# Side-chain replacements in a minibinder against an archaeal purine nucleoside phosphoramidase

A surface that mixes hydrophobic side chains with histidines, charged loops and exposed backbone poses a chemical problem: a binder must cover the nonpolar parts without stranding polar groups away from water. This site on an archaeal purine nucleoside phosphoramidase was such a surface, and its partner was a helical minibinder of 63 residues.

Target sequence: MDDASRSSVKEGDECIFCLIVEGKRDAAVVYEDDAMMVFMDKYPISNGHILVIPKRHHTTILDMESRDVGMLFALVHRVAKAVVSALNAQGFSIAQNNGKVAHQVVPHVHVHIVPRFIDEERGRWPSRRTATMDELRSIAERIRQHLLNNTNTMDVELITD

Starting binder: SIHEEFAKALGVDEDLLRRVLKKFIVKRLGIPDYEKDDYTDEEKDEIWMYAVAFLREQGLLDY

Backbone model:
Amino acid sequence: MDDASRSSVKEGDECIFCLIVEGKRDAAVVYEDDAMMVFMDKYPISNGHILVIPKRHHTTILDMESRDVGMLFALVHRVAKAVVSALNAQGFSIAQNNGKVAHQVVPHVHVHIVPRFIDEERGRWPSRRTATMDELRSIAERIRQHLLNNTNTMDVELITD
Amino acid sequence: SIHEEFAKALGVDEDLLRRVLKKFIVKRLGIPDYEKDDYTDEEKDEIWMYAVAFLREQGLLDY
């Protein structure tokens, strides 16, 4: 991190994801440790749309240490398993954009995990909408329980069926 | 239209959303007719993600 002109303060304080990390914005949190945070997207593309972020404000993954990038995506893998299991999704998409040319708008590294459902179930859950905090907390609890089970004894290779 | 649908879903002004999305749809997605009425689900997902991200950055959404 550079010194006075770019050092943390204003960008971190004004970044919407940094505000969530600092507890200044309410979010339905699924997982948190010293380095990473996982919370439900309030404007989901689909049911269970979730965000995985580093707590430190990095604009792109090129600004992160390689080890931390590895840990971020290892967590994405664990969270994806939990989301698919909790919601019985038939697939999922992962998106992470770096730079304005690549459609990054919020300049804080964040990985989207978007569950996908077959046509018969697509209309069952409203998509592309503002979710209520009660809905998000309910879904977050289900995902959290599956995330804990995945780290204990459960074999997650079954989520592809 | 997707502009009207998404503005309602996000609780924002439709004219604002049209201005925000026009540049993205035309220049970044390469779709010259940004007022077309037959966007695919994949295109709608991309447009939705961009709209949400932009409005978040502008402080116009809860988070």

All structures and effects on binding were computed, and none was measured. Each design was made from the current lead, initially the starting binder.

## Design 1: A7G and D45E

Binder Ala7, in helix 1, had no steady target contact, while Asp45, in helix 3, touched target Ile45 and formed salt bridges with Arg116 and Arg128. Predicted affinity was lower. No reliable pose emerged, though glycine may have destabilized the first helix.

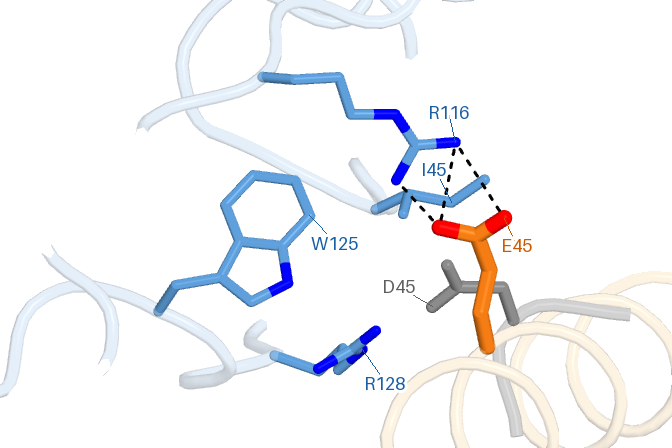
D45E near target Ile45, Arg116, Trp125 and Arg128, with the old side chain gray, the new one orange and target residues blue. In every panel, a dashed line is a polar contact in that particular model; the text goes by what most predictions agree on, which may be fewer bonds.

## Design 2: F6A and R56P

Binder Phe6, in helix 1, lay against target Arg128. Arg56, in helix 3, touched target Ile16 and paired with target Asp41. The replacements left predicted affinity much lower and the binder's placement uncertain. Proline probably disrupted helix 3 while removing a salt bridge, and alanine offered less packing surface.

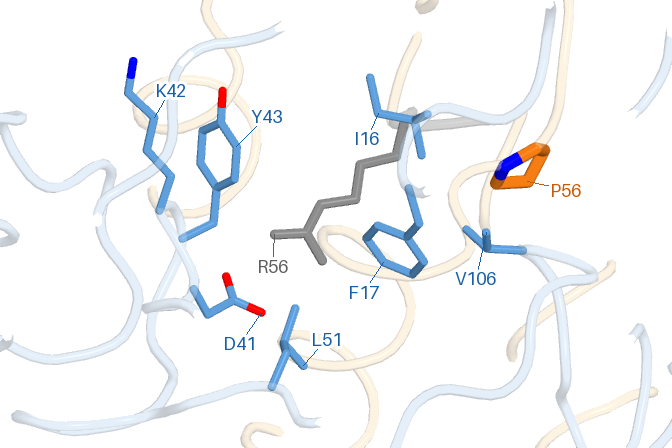
R56P overlaid on the earlier pose, near target Ile16, Phe17 and Asp41.

## Design 3: D41S and A53S

In helix 3, binder Asp41 held target Arg128 through a salt bridge and a backbone hydrogen bond, and binder Ala53 touched target Val105. This pair gave lower predicted affinity. Without a dependable pose, loss of the negative charge was only a plausible cause.

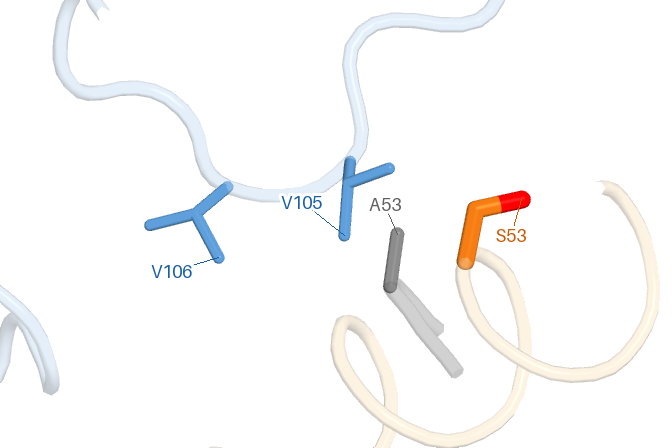
A53S beside target Val105 and Val106.

## Design 4: D41E and D45E

Both binder aspartates paired with target Arg128, and Asp45 also reached target Arg116 and Ile45. Lengthening both lowered predicted affinity. Glu41 kept its salt bridge but not the backbone hydrogen bond, and Glu45 retained only Arg116 and Ile45. Helix 2 also lost its packing against target His103, suggesting that the longer acids shifted the binder.

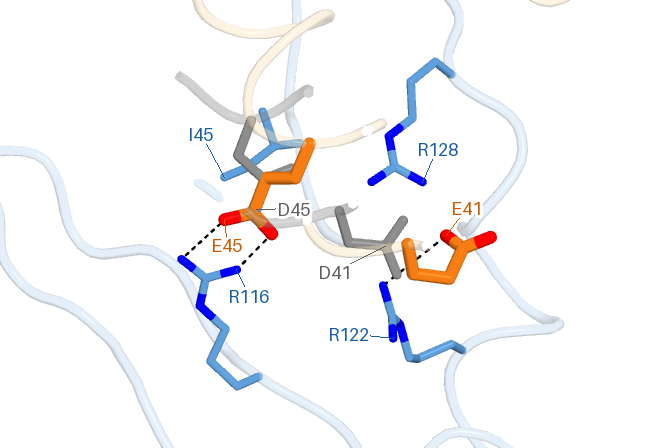
D41E and D45E among target Ile45, Arg116, Arg122 and Arg128.

## Design 5: A53L and Y63D

Binder Ala53 touched target Val105. The terminal Tyr63 rested against target Ile16, Ile20, Ala27, Phe39 and Lys42, and hydrogen-bonded to the backbone of Met40 and Lys42. Predicted affinity came out lower, with no trustworthy pose. A short, charged aspartate may have suited that largely nonpolar pocket poorly, although leucine could also have contributed.

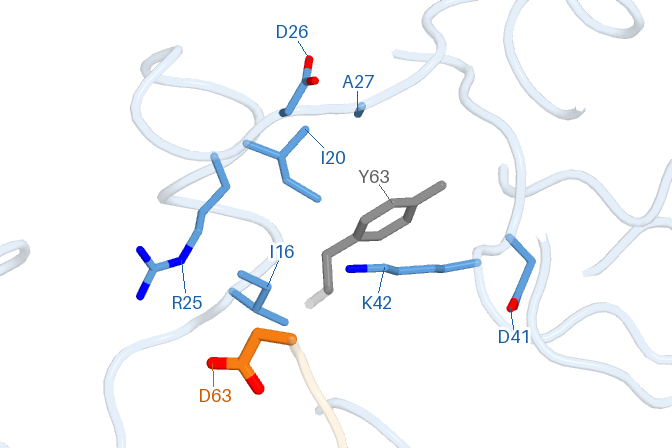
Y63D near target Ile16, Ile20, Ala27 and Lys42.

## Design 6: D33N

Asp33 sat in a binder loop without a persistent target contact. Its neutral amide counterpart gave higher predicted affinity, and this design became the current lead. Asn33 made no steady contact either, although binder Glu57 now touched target Val105. The contacts did not readily explain the gain.

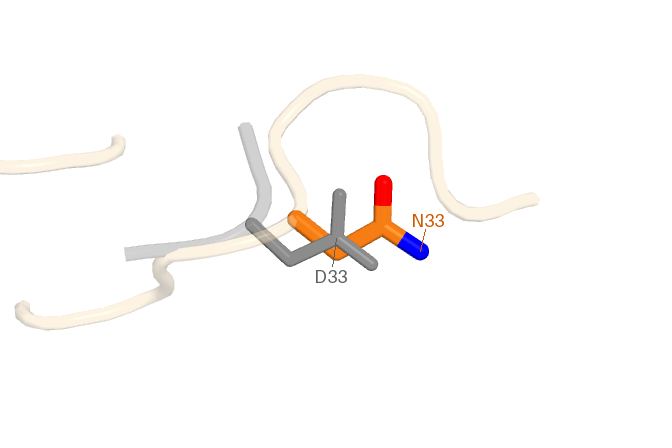
D33N, with no target residue close enough to be drawn.

## Design 7: F6I and D62Q

Binder Phe6 leaned on target Arg128. Asp62, in the binder's tail, formed a salt bridge with target Lys42 and a backbone hydrogen bond with Tyr43. Predicted affinity fell far below that of the current lead. The complex could not be modelled confidently, but losing both an aromatic surface and a charge pair may have been responsible.

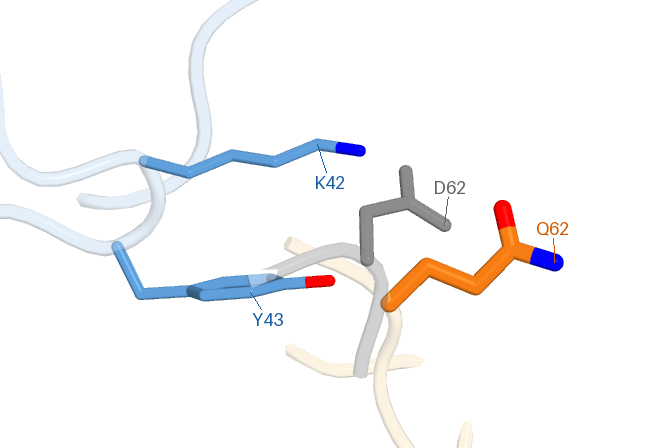
D62Q beside target Lys42 and Tyr43.

## Design 8: D45E and Y63Q

Binder Asp45 bridged target Arg116 and Arg128, while Tyr63 occupied the pocket around target Ile20 and Phe39. Predicted affinity was higher, and both replacements joined D33N in the current lead.

Glu45 kept target Ile45 and Arg116 but let go of Arg128. Gln63 gave up target Ile16 and Ala27 while preserving both backbone hydrogen bonds, and binder Leu61 gained a backbone hydrogen bond to target Arg25. The slimmer glutamine may have let the tail settle more comfortably, though this design did not separate the two replacements.

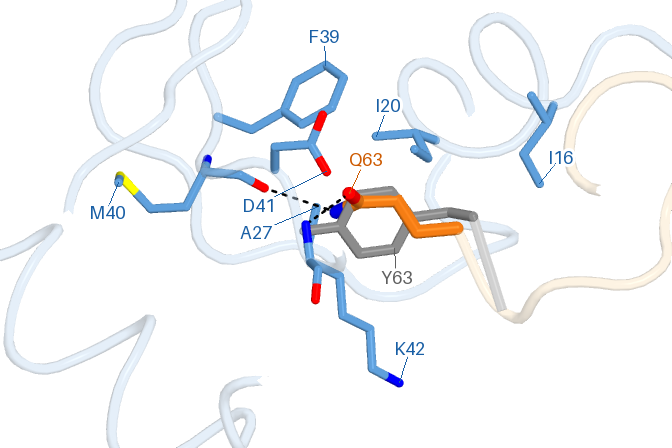
Y63Q among target Ile20, Phe39, Met40, Asp41 and Lys42.

## Design 9: L61M

In the tail, binder Leu61 touched target Tyr43 and made a backbone hydrogen bond to Arg25. With methionine, predicted affinity was much lower. Met61 kept both contacts, but backbone hydrogen bonds from binder Ala9 to target Thr130 and from binder Asp62 to target Tyr43 disappeared. Leucine's branched shape may have helped to align the wider interface.

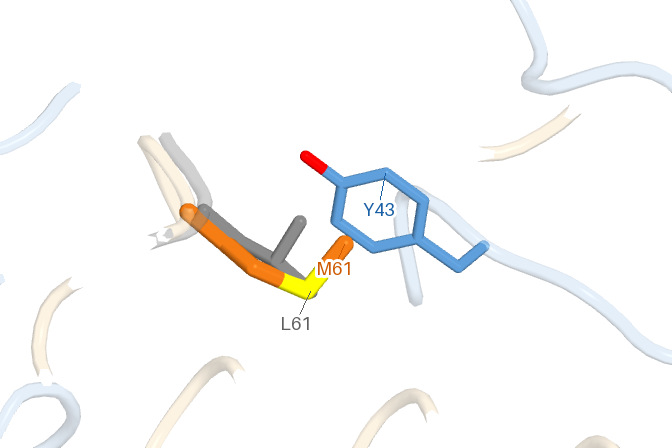
L61M beside target Tyr43.

## Design 10: E45Y and Q63S

Binder Glu45 contacted target Ile45 and Arg116, and Gln63 bonded to the backbone of target Met40 and Lys42. A large drop in predicted affinity followed, and the pose was unresolved. Tyrosine could not supply the salt bridge, and serine was probably too short to stand in for glutamine.

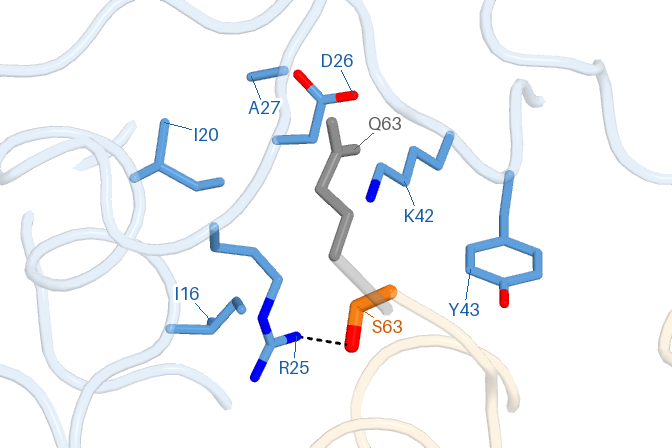
Q63S near target Ile20, Arg25, Lys42 and Tyr43.

## Design 11: Q63Y

This replacement restored the original tyrosine where binder Gln63 had touched target Ile20, Phe39, Asp41 and Lys42. Predicted affinity was much lower. Tyr63 added target Ile16 and Phe17 but lost the Asp41 contact and the hydrogen bond to Lys42, and binder Leu61 lost its bond to target Arg25.

This single change isolated glutamine's advantage in the presence of Glu45. Tyrosine had made both backbone hydrogen bonds in earlier leads, so its fit probably depended on the rest of the binder.

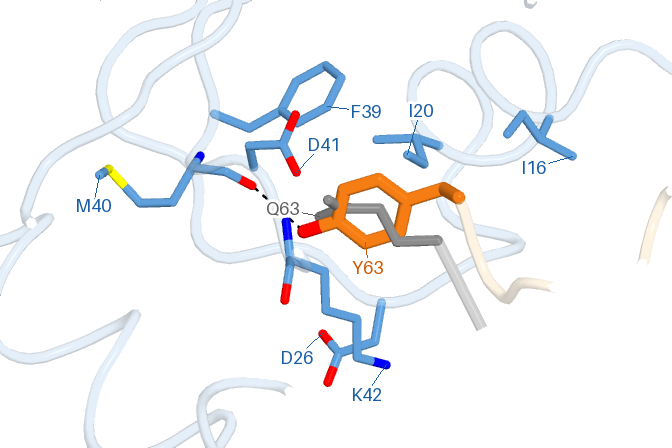
Q63Y among target Ile16, Ile20, Phe39, Met40 and Lys42.

## Design 12: R28Y and K44M

Binder Arg28, in helix 2, lay against target His103 and hydrogen-bonded to it, while Lys44, in helix 3, touched target Trp125. Replacing both sharply lowered predicted affinity. No convincing pose was found, but tyrosine may have lacked the flexible reach of arginine.

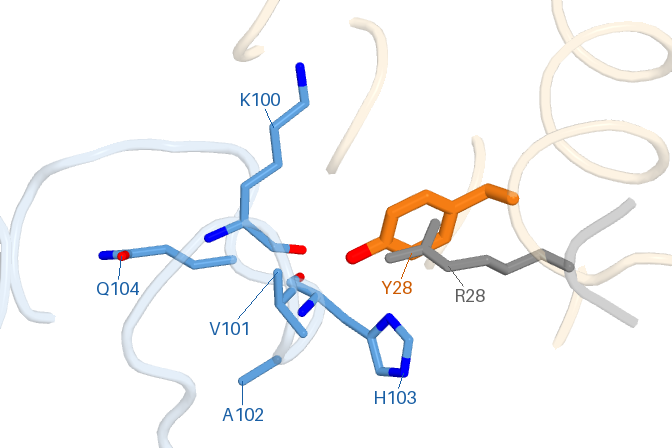
R28Y overlaid on the earlier pose, near target Lys100, Val101 and His103.

## Design 13: E5K and R28E

Binder Glu5, in helix 1, paired with target Arg128, and binder Arg28 engaged target His103. The double charge reversal gave far lower predicted affinity and an uncertain placement. Lys5 may have repelled Arg128, while Glu28 probably could not reproduce arginine's hydrogen bonding.

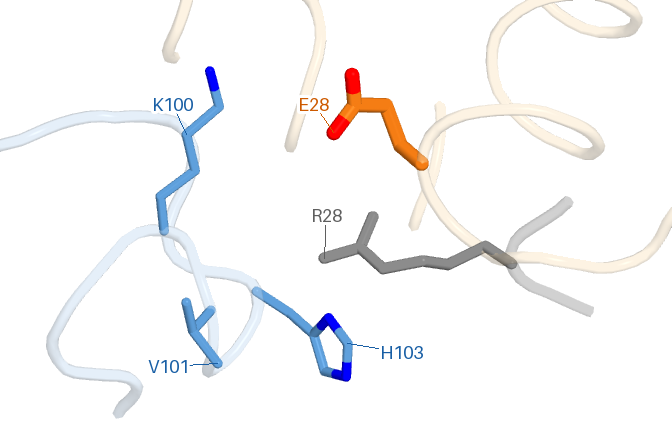
R28E overlaid on the earlier pose, beside target Lys100, Val101 and His103.

## Design 14: L10P and E45P

Binder Leu10, in helix 1, rested on target Tyr43, and Glu45 met target Ile45 and Arg116. Predicted affinity dropped steeply, and no reliable complex emerged. Proline lacks the backbone amide hydrogen used in helices, so the replacements probably disturbed the fold as well as removing a salt bridge.

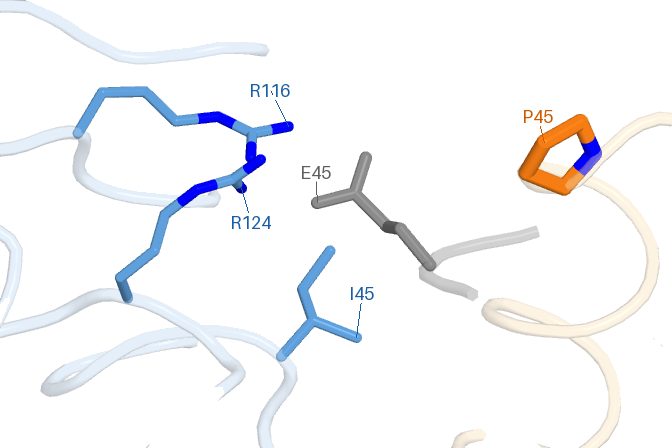
E45P overlaid on the earlier pose, near target Ile45, Arg116 and Arg124.

## Design 15: D41E and A53E

In the current lead, binder Asp41 touched target Arg124 and sat near the like charge of Glu120, while binder Ala53 touched only target Val105. The pair raised predicted affinity, and both replacements were carried forward.

Glu41 formed a salt bridge with target Arg128. Glu53 reached across target Val105, Val106 and His110, hydrogen-bonding to His110 and the Val106 backbone, while binder Trp48 lost contact with target Ile45. Better charge pairing, the new hydrogen bonds or both could explain the gain. D41E had also appeared in the unfavorable design 4, so it was no guarantee of improvement.

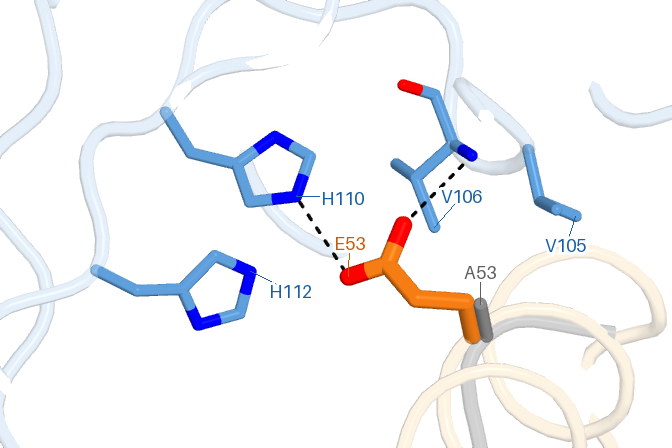
A53E beside target Val105, Val106, His110 and His112.

## Design 16: L10Y and W48I

Binder Leu10 touched target Tyr43. Trp48, in helix 3, lay against target Tyr43, Arg128 and Arg129 and hydrogen-bonded to the Tyr43 backbone. The result was much lower predicted affinity.

Tyr10 kept target Tyr43 and added Pro126, while Ile48 instead met target Ile45, Trp125 and Pro126. Further packing appeared nearby, but the links from binder Ala9 to target Thr130 and from binder Glu41 to target Arg128 were lost. The new packing apparently could not compensate for these links and the indole's hydrogen bond.

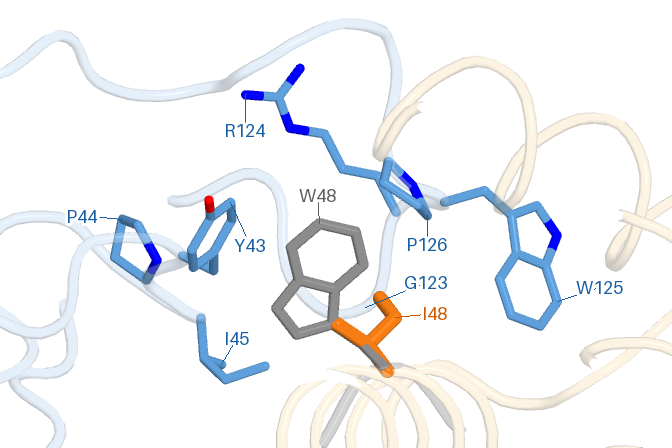
W48I among target Tyr43, Ile45, Trp125 and Pro126.

## Design 17: A9T and F54L

Binder Ala9, in helix 1, made a backbone hydrogen bond to target Thr130, and Phe54, in helix 3, only grazed target Val105. Predicted affinity was lower. Thr9 kept the bond and added target Arg129, and Leu54 settled against Val105, so the contacts did not explain the decline. Threonine's weaker helix preference may have mattered.

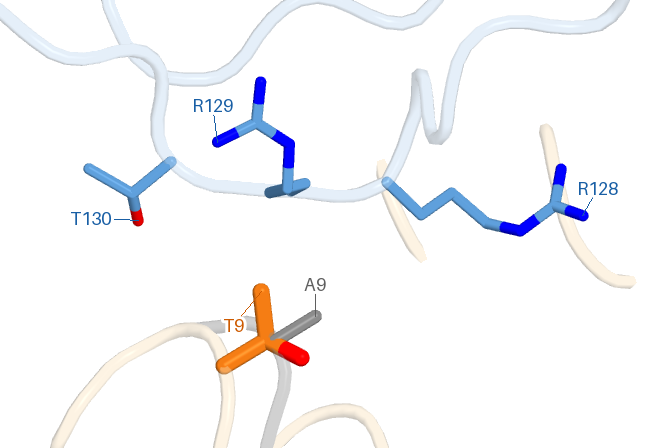
A9T beside target Arg128, Arg129 and Thr130.

## The final design: D33N, D41E, D45E, A53E and Y63Q

Design 15 was the best overall, with a confidently modelled interface and much higher predicted affinity than the starting binder.

Final sequence: SIHEEFAKALGVDEDLLRRVLKKFIVKRLGIPNYEKDDYTEEEKEEIWMYAVEFLREQGLLDQ

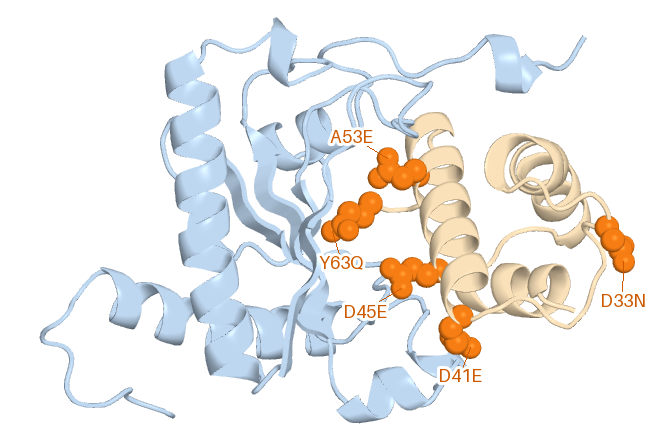
The final complex, with the target pale blue, the binder pale orange and side chains that differ from the start as orange spheres.

## What the target wanted from a binder

The predictions favored an interface built around binder helix 3. Glutamates at 41 and 45 paired with target Arg128 and Arg116, and another at 53 bonded to target His110 and Val106, although none was tested alone. Binder Trp48 combined a broad ring with a hydrogen-bond donor, and joined Leu10, Val52 and Leu61 around target Tyr43. Arginines at binder positions 28 and 56 served target His103 and Asp41, while binder Phe6 covered target Arg128 and binder Asp62 paired with target Lys42.

Single replacements gave the clearest predicted preferences: glutamine over tyrosine at 63 alongside Glu45, leucine over methionine at 61, and asparagine over aspartate at 33. Paired replacements argued, less specifically, against helix prolines, reversed or removed interface charges, and short side chains at 63. The predictions also disfavored designs that gained nonpolar contact at the cost of hydrogen bonds to the target's backbone.